Minibinder mutants against an RNA methyltransferase

The target was an RNA methyltransferase from a Deltaproteobacteria bacterium.

Target sequence: MPIQNPEEALQVLRKERVLSLTDTRGLRSLVGEVLGKVHGSWWGHPEGGKVYEIASELERSREVLGAKLVDGKVAFVHRALWPQLLRVVTDPDWRRERQRGLTQPAKQLLAQVEKDGKLALQGRAPARGDLEKRALLLSSSEHTPAGRHAVVLRSWEDWATDELKEEAKGLDFEKSLAELRAAHLTL

Starting binder: PLTDAEGGEEMLLKLAKEARETTDPERKSYAKDRMIFIVWVHGSDSPEMEEIKDDLLKIALAL

Here is the predicted structure of the unmutated complex.
């Protein structure tokens, strides 16, 4: 099913739960659904701006989380999976294991984001990639109150509403992890 | 053919030029937003690529 606009993308997400941005094993991709086959880089495709515009609208949706949850690559995750996602990424044992082997700069950046809840990057943050790939925090592209255009890091606790936190508490960890992996998230 | 990351760098340069040269505030804002999206998508590809993309982001934010 080709995607031509944000409403069609949202319909696909309501059904499929996850779309990757670019082609990924086991997942439909936004690039693939909007552009079809792409030779070389999709950024240079004449209709590449359309992919960006749809992705941007999905990130504004109250139903969609854009995050680097597929081997460090961007995926869009429908809110139907958010309780399971939060249950797993906030689990103390899971987090301890995911932090194993982090460099000191990565540990310091993670601690800063958790303390502040939200951190707009002002420049170089070489440790963010490892944290994103391990799903220890969220990143996004957005306008911030302090900066006009920024990559923003958020803790999972800052991102989640109280209602979502309460819903996640009621879930079993192993079942939640299995559902997320069945949706092809790398957690 | 370019990788997605290399294509992202080319697009960043094009968007930086657009953001600098345009007199239309909406086009300028769009170019900056799209640059930040690219930096978000590819910012974790490698330490070298992160550094180049951070420099381009600083340039875009100064525009």
């Amino acid at each position: 099913m080709p995607i031509q606009n944000p409403e069609e993308a949202l319909q696909v997400l309501r059904k499929e739960r996850v779309l990757s941005l670019t082609d990924t094993r086991g997942l439909r991709s936004l690039v693939g659904e909007v552009l079809g086959k792409v030779h070389g880089s999709w950024w240079g495709h004449p209709e590449g701006g359309k992919v960006y515009e749809i992705a941007s609208e999905l990130e504004r949706s109250r139903e969609v989380l854009g995050a680097k949850l597929v081997d460090g690559k961007v995926a869009f995750v429908h809110r139907a999976l958010w309780p399971q996602l939060l249950r797993v990424v906030t689990d103390p044992d899971w987090r301890r294991e995911r932090q194993r082997g982090l460099t000191q700069p990565a540990k310091q950046l993670l601690a800063q984001v958790e303390k502040d809840g939200k951190l707009a990057l002002q420049g170089r943050a070489p440790a963010r990639g490892d944290l994103e790939k391990r799903a220890l925090l969220l990143s996004s592209s957005e306008h911030t109150p302090a900066g006009r255009h920024a990559v923003v890091l958020r803790s999972w606790e800052d991102w989640a509403t109280d209602e979502l936190k309460e819903e996640a508490k009621g879930l079993d960890f192993e079942k939640s992890l299995a559902e997320l992996r069945a949706a092809h998230l790398t957690l | 053919p370019l990788t997605d990351a290399e294509g992202g760098e080319e697009m960043l340069l094009k968007l930086a030029k657009e953001a600098r040269e345009t007199t239309d505030p909406e086009r300028k804002s769009y170019a900056k937003d799209r640059m930040i999206f690219i930096v978000w998508v590819h910012g974790s590809d490698s330490p070298e690529m992160e550094e180049i993309k951070d420099d381009l982001l600083k340039i875009a934010l100064a525009l």

All structures here were modeled, and their effects on binding are estimates that no experiment has tested.

1. With Met11Gln and Phe37Ile in the starting binder, predicted binding was greatly reduced, and that design stayed the incumbent. Met11 in helix 1 had rested on target Trp43, while Phe37 in helix 2 lay against target Leu21, Trp43, Tyr52 and Ala55. The mutant could not be placed reliably. A polar glutamine and a smaller isoleucine may have covered this hydrophobic patch poorly.

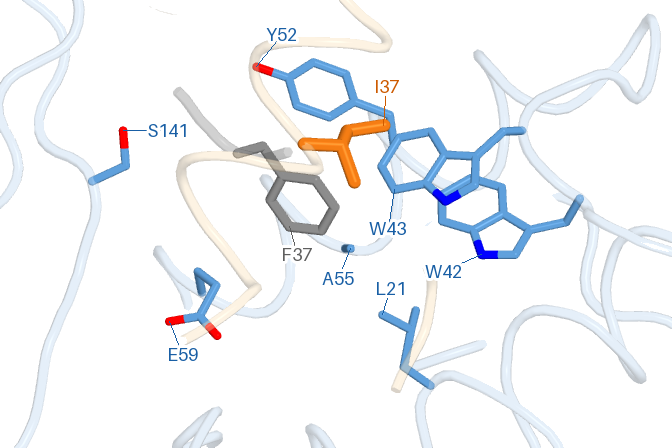
Phe37Ile near target Leu21, Trp43, Tyr52 and Ala55, with the old side chain gray, the new one orange and target residues blue. The close-ups each come from a single predicted structure, whose polar contacts are dashed; a bond that most other predictions lack is treated as absent in the text.

2. Asp4Glu with Arg34Met was expected to give a weaker binder and was set aside. In helix 1, Asp4 had hydrogen-bonded to target Trp43 and the backbone of target Trp42, whereas the longer glutamate found no lasting partner. Met34 still touched target Tyr52, as arginine had. Binder Phe37 and Val41 lost contact with target Trp43, suggesting a shifted pose.

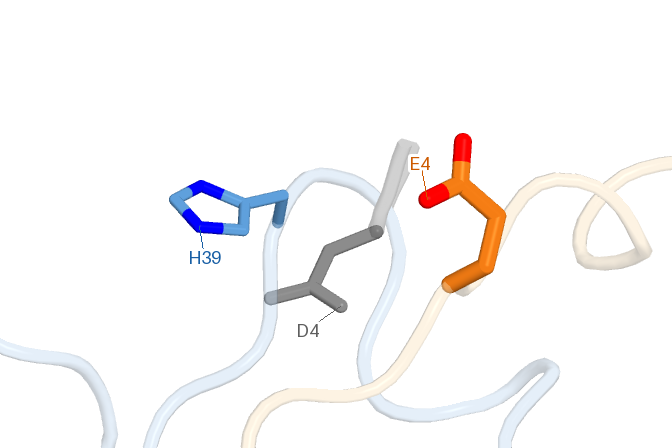
Asp4Glu near target His39, with the old binder laid onto the new pose.

3. Ser29Tyr, Phe37Asn, Glu50Thr and Glu51Trp together lowered predicted binding sharply, leaving the incumbent in place. No trustworthy pose emerged. Asparagine put a small polar group where Phe37 had met hydrophobic target residues, and tryptophan could not reproduce the salt bridge from Glu51, in helix 3, to target Arg124. Either could have mattered, as could the other mutations.

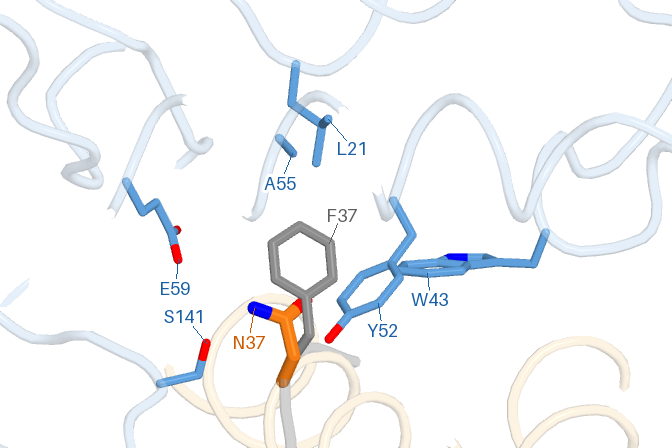
Phe37Asn near target Leu21, Trp43, Tyr52 and Ala55, with the mutant laid onto the earlier pose.

4. The mutant carrying Tyr30Phe, Asp33Met, Ile38Met and Ser44Glu, all in helix 2, was expected to bind more weakly and was dropped. Phe30 lacked the hydroxyl that had bonded to target Glu53, and Met33 gave up the aspartate's hydrogen bonds to target His143 and His149. Glu44 leaned on target Gly129 instead of bonding to target Lys68, while Met38 stayed on target Trp43. Lost polar pairings were a plausible cause.

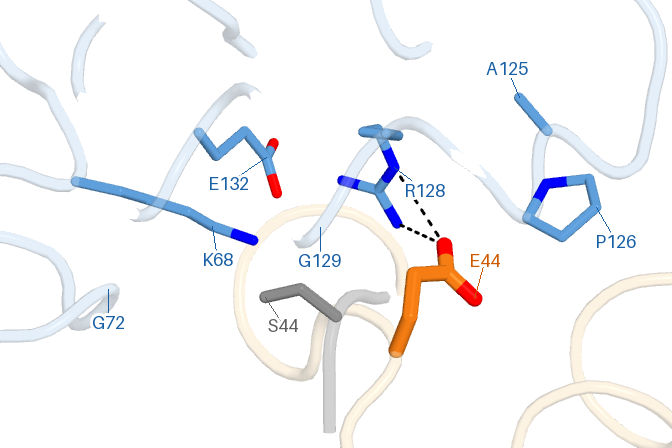
Ser44Glu among target Lys68, Gly72, Arg128, Gly129 and Glu132.

5. Leu2Asn, Phe37Leu, Ser44Gln and Glu51Asp gave a large fall in predicted binding and were not kept. Leu37 reached target Trp43 and Tyr52 but no longer Leu21 or Ala55, so hydrophobicity alone did not reproduce the ring's coverage. Asn2 lost a backbone hydrogen bond to target Ser41, and the shorter Asp51 only grazed target Arg124. New bonds from Gln44 to target Thr22 and Val74 apparently did not compensate.

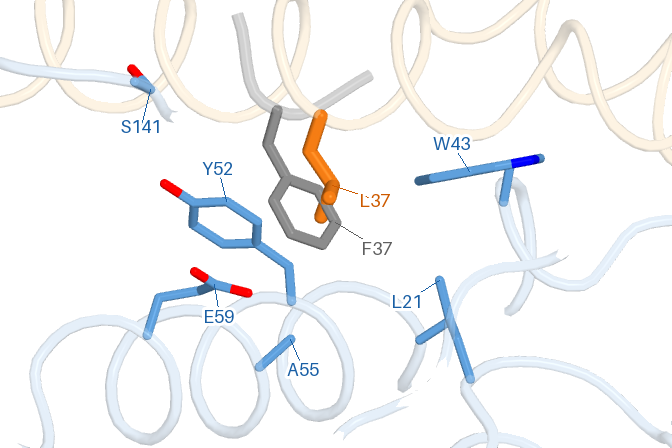
Phe37Leu beside target Leu21, Trp43, Tyr52 and Ala55.

6. Gly8Lys combined with Arg34Phe was expected to be a much weaker binder, so the incumbent stood. Lys8 pressed on target Trp43, which glycine had only brushed, and Phe34 spread from target Tyr52 onto Trp42, Trp43 and Gly49. Meanwhile, binder Leu2 and Asp4 lost their hydrogen bonds to the target's Ser41–Trp43 stretch. The added bulk may have displaced the binder's N-terminus.

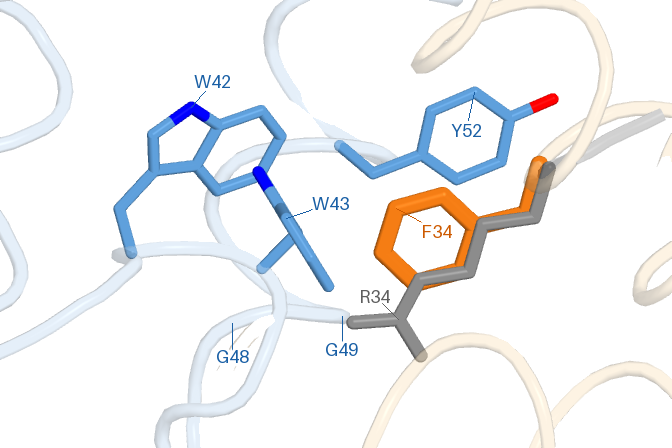
Arg34Phe beside target Trp42, Trp43, Gly49 and Tyr52.

7. His42Leu and Lys53Ile improved predicted binding, and this mutant became the incumbent. Leu42, in helix 2, still lay on target Trp43, though without the histidine's hydrogen bond. Ile53, in helix 3, only skimmed target Arg128, where lysine had made no lasting contact. Binder Leu57 and Lys58 gained contacts with target Leu121 and Gly123. Removing a positive charge near the arginine may have helped helix 3 settle, but neither mutation was tried alone.

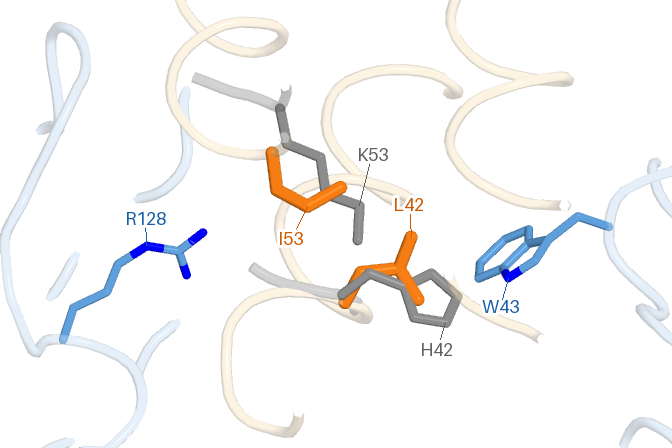
His42Leu and Lys53Ile with target Trp43 and Arg128.

8. Predicted binding dropped steeply with Gly8Phe and Asp54Gln, which were discarded. In helix 3, Asp54 had formed a salt bridge with target Arg128 and a hydrogen bond to the backbone of target Ala125. Neutral glutamine kept neither, and binder Glu51 also lost its salt bridge to target Arg124. This basic loop seemed to favor an acidic partner, although Phe8 may also have crowded target Trp43.

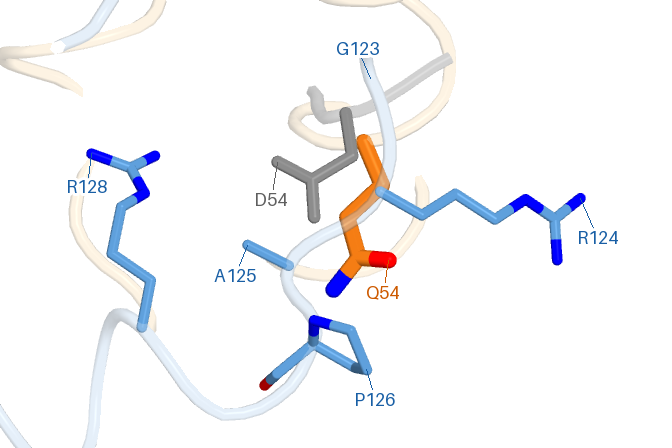
Asp54Gln beside target Arg124, Ala125 and Arg128.

9. Gly7Asn plus Asp55Trp yielded a weaker predicted binder that did not replace the incumbent. Asn7 settled against target Ser41, which glycine had scarcely reached, but binder Leu2 lost its backbone bond to that serine. Trp55 made no persistent contact, and binder Glu51 disengaged from target Arg124. Removing an acid near that arginine may have contributed.

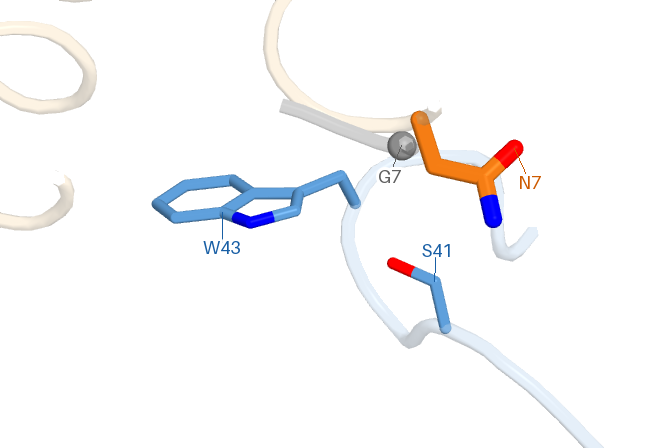
Gly7Asn beside target Ser41 and Trp43.

10. With Asp33Pro, Ser44Asn, Asp45Asn and Glu50His, predicted binding was reduced and the incumbent was retained. Glu50 had accepted backbone hydrogen bonds from target Ala127, Arg128 and Gly129, which histidine did not preserve. Asn45 lost the salt bridge to target Lys73, whereas Asn44 kept the serine's bond to target Gly72. Pro33 lost the hydrogen bond to target His149 and may have strained helix 2.

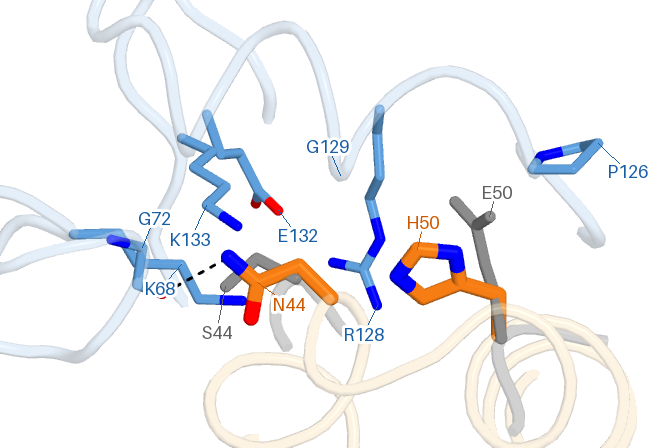
Ser44Asn and Glu50His near target Gly72, Pro126, Arg128 and Gly129.

11. Gly8Asn, Met11Gln, Trp40Asp and Val41Leu were expected to make a far weaker binder and were not carried forward. The model gave no dependable placement. Trp40, in helix 2, had lain among target Glu59, Gly66, Lys68, Val74, Ser139, Ser140 and Val151. Aspartate would probably leave much of that pocket empty and bring a like charge toward Glu59. The other mutations all altered residues next to target Trp43.

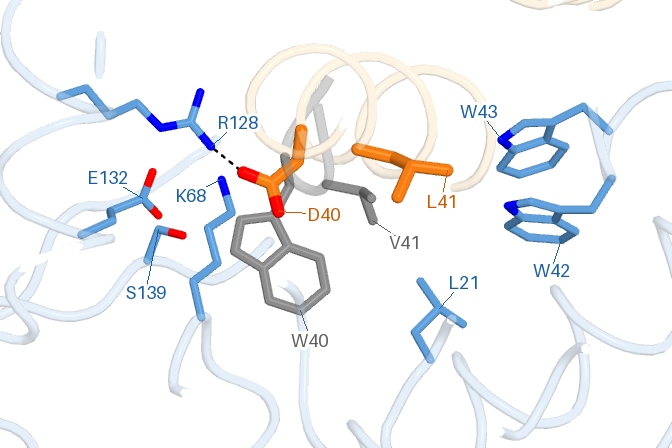
Trp40Asp and Val41Leu near target Leu21, Trp43, Lys68 and Ser139.

12. A large loss of predicted binding followed Asp33Leu, Arg34Phe, Phe37Ser and Leu57Met, and the incumbent held. Ser37 hydrogen-bonded to target Ser141 but no longer covered target Trp43 or Ala55. Phe34 reached that tryptophan, apparently without making up for the missing ring at position 37. Leu33 could not hydrogen-bond to target His149, and Met57 lost touch with target Leu121.

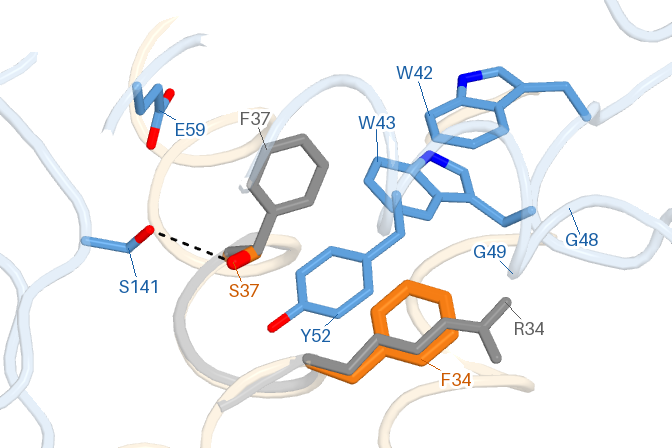
Phe37Ser and Arg34Phe near target Trp43, Gly49, Tyr52 and Ser141.

13. The combination of Asp33Leu, Ile36Phe, Trp40His and Glu51Trp was expected to bind less strongly and was passed over. His40 retained hydrogen bonds to target Lys68 and Ser139 but fell short of target Glu59, Gly66, Val74 and Val151, suggesting an underfilled pocket. Phe36 kept target Ala150 but left His149, to which Leu33 also no longer bonded. Trp51 touched target Arg124 without a salt bridge.

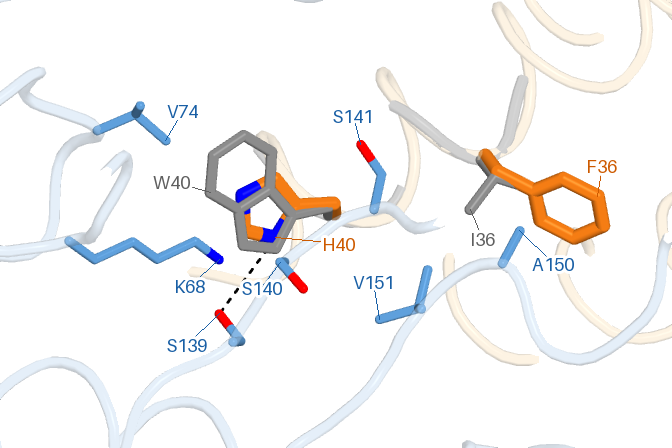
Trp40His and Ile36Phe near target Lys68, Ser139, Ala150 and Val151.

14. Thr3Asn, Gly7Asp, Phe37Ile and Leu61Ala severely reduced predicted binding and were abandoned. As with the earlier isoleucine at position 37, the pose was uncertain, which pointed to the lost ring without isolating it. Alanine also shortened a helix 3 side chain that had rested on target Gln122 and Ala150. Thr3 and Gly7 had made only glancing contact.

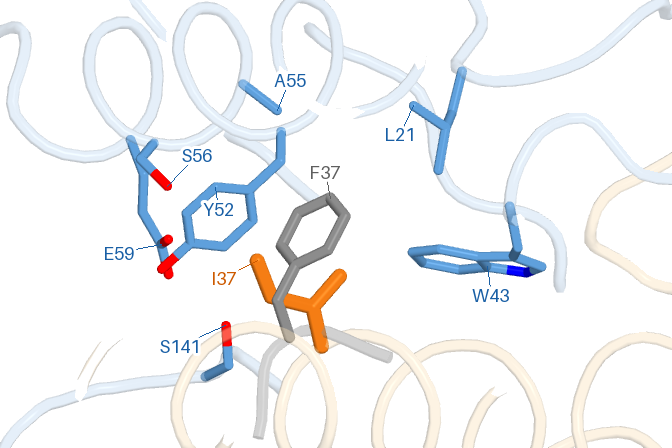
Phe37Ile near target Leu21, Trp43, Tyr52 and Ala55.

15. Ile38Tyr with Leu61Thr was expected to be a considerably weaker binder, and the incumbent remained. Tyr38 met target Trp43, as isoleucine had. Thr61 gained a hydrogen bond to the backbone of target Gln122 but left target Ala150, and binder Asp54 lost its salt bridge to target Arg128. These modest changes did not fully explain so large a drop.

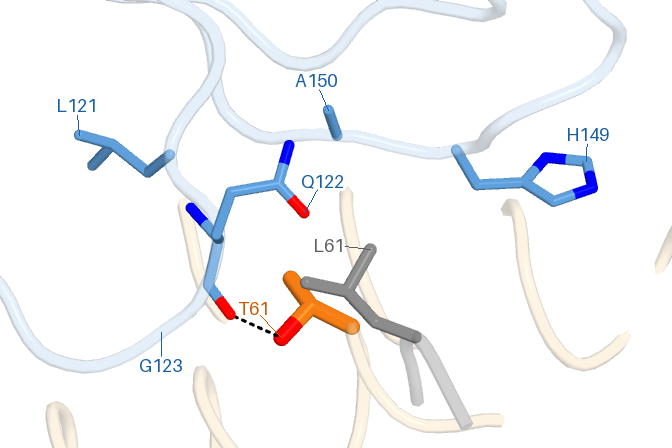
Leu61Thr near target Leu121, Gln122 and Ala150.

16. For Pro1His, Trp40Arg, Leu42His and Ile53Met, predicted binding was improved, making this mutant the incumbent. Arg40 kept the hydrogen bonds to target Lys68 and the Ser139 backbone, while adding a salt bridge to target Glu59 and a hydrogen bond to target Ser141. Its length and charge seemed well matched to the pocket, though its share of the gain was not isolated. His1 bonded to the backbone of target Gly40, the restored His42 again bonded to target Trp43, and Met53 remained at the fringe of target Arg128.

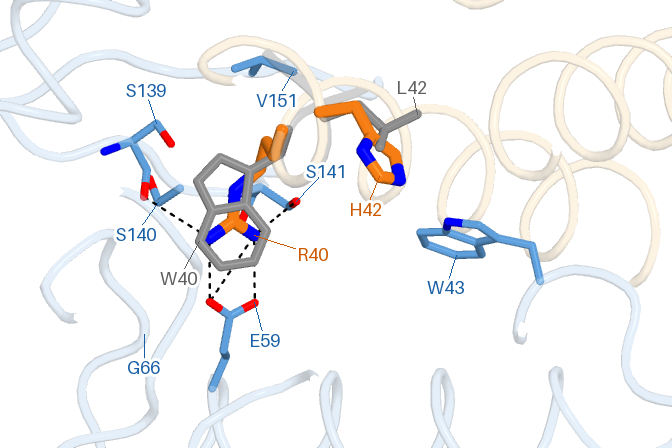
Trp40Arg and Leu42His with target Trp43, Glu59, Ser139, Ser141 and Val151.

Mutant 16 was the best design overall, with a confidently modeled interface and much stronger predicted binding than the start. Its net mutations were Pro1His, Trp40Arg and Lys53Met.

Final binder: HLTDAEGGEEMLLKLAKEARETTDPERKSYAKDRMIFIVRVHGSDSPEMEEIMDDLLKIALAL

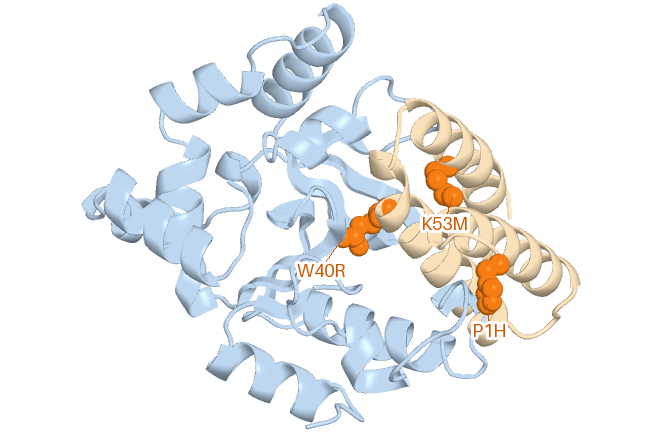
The final complex, with the target pale blue, the binder pale orange and side chains that differ from the start as orange spheres.

Because mutations always came in groups, the preferences at single positions were inferences. In helix 2, the predictions favored phenylalanine at binder position 37, against target Leu21, Trp43, Tyr52 and Ala55. Every mutant that replaced it was predicted to bind far more weakly. Binder Met11, Ile38, Val41 and either histidine or leucine at 42 surrounded target Trp43. Position 40 favored a large side chain able to hydrogen-bond, with arginine also pairing with target Glu59.

The favored polar contacts joined binder Asp4 to target Trp42 and Trp43, binder Tyr30 to target Glu53, and binder Asp33 to target His143 and His149. In helix 3, the predictions favored acids at 50, 51 and 54 facing the target's Arg124–Gly129 segment, an uncharged residue at 53, and leucines at 57 and 61. They disfavored replacing those acids, enlarging binder Gly7 or Gly8, putting a short side chain at 40, or adding aromatic bulk at 34 or 38, even where it brought new contacts.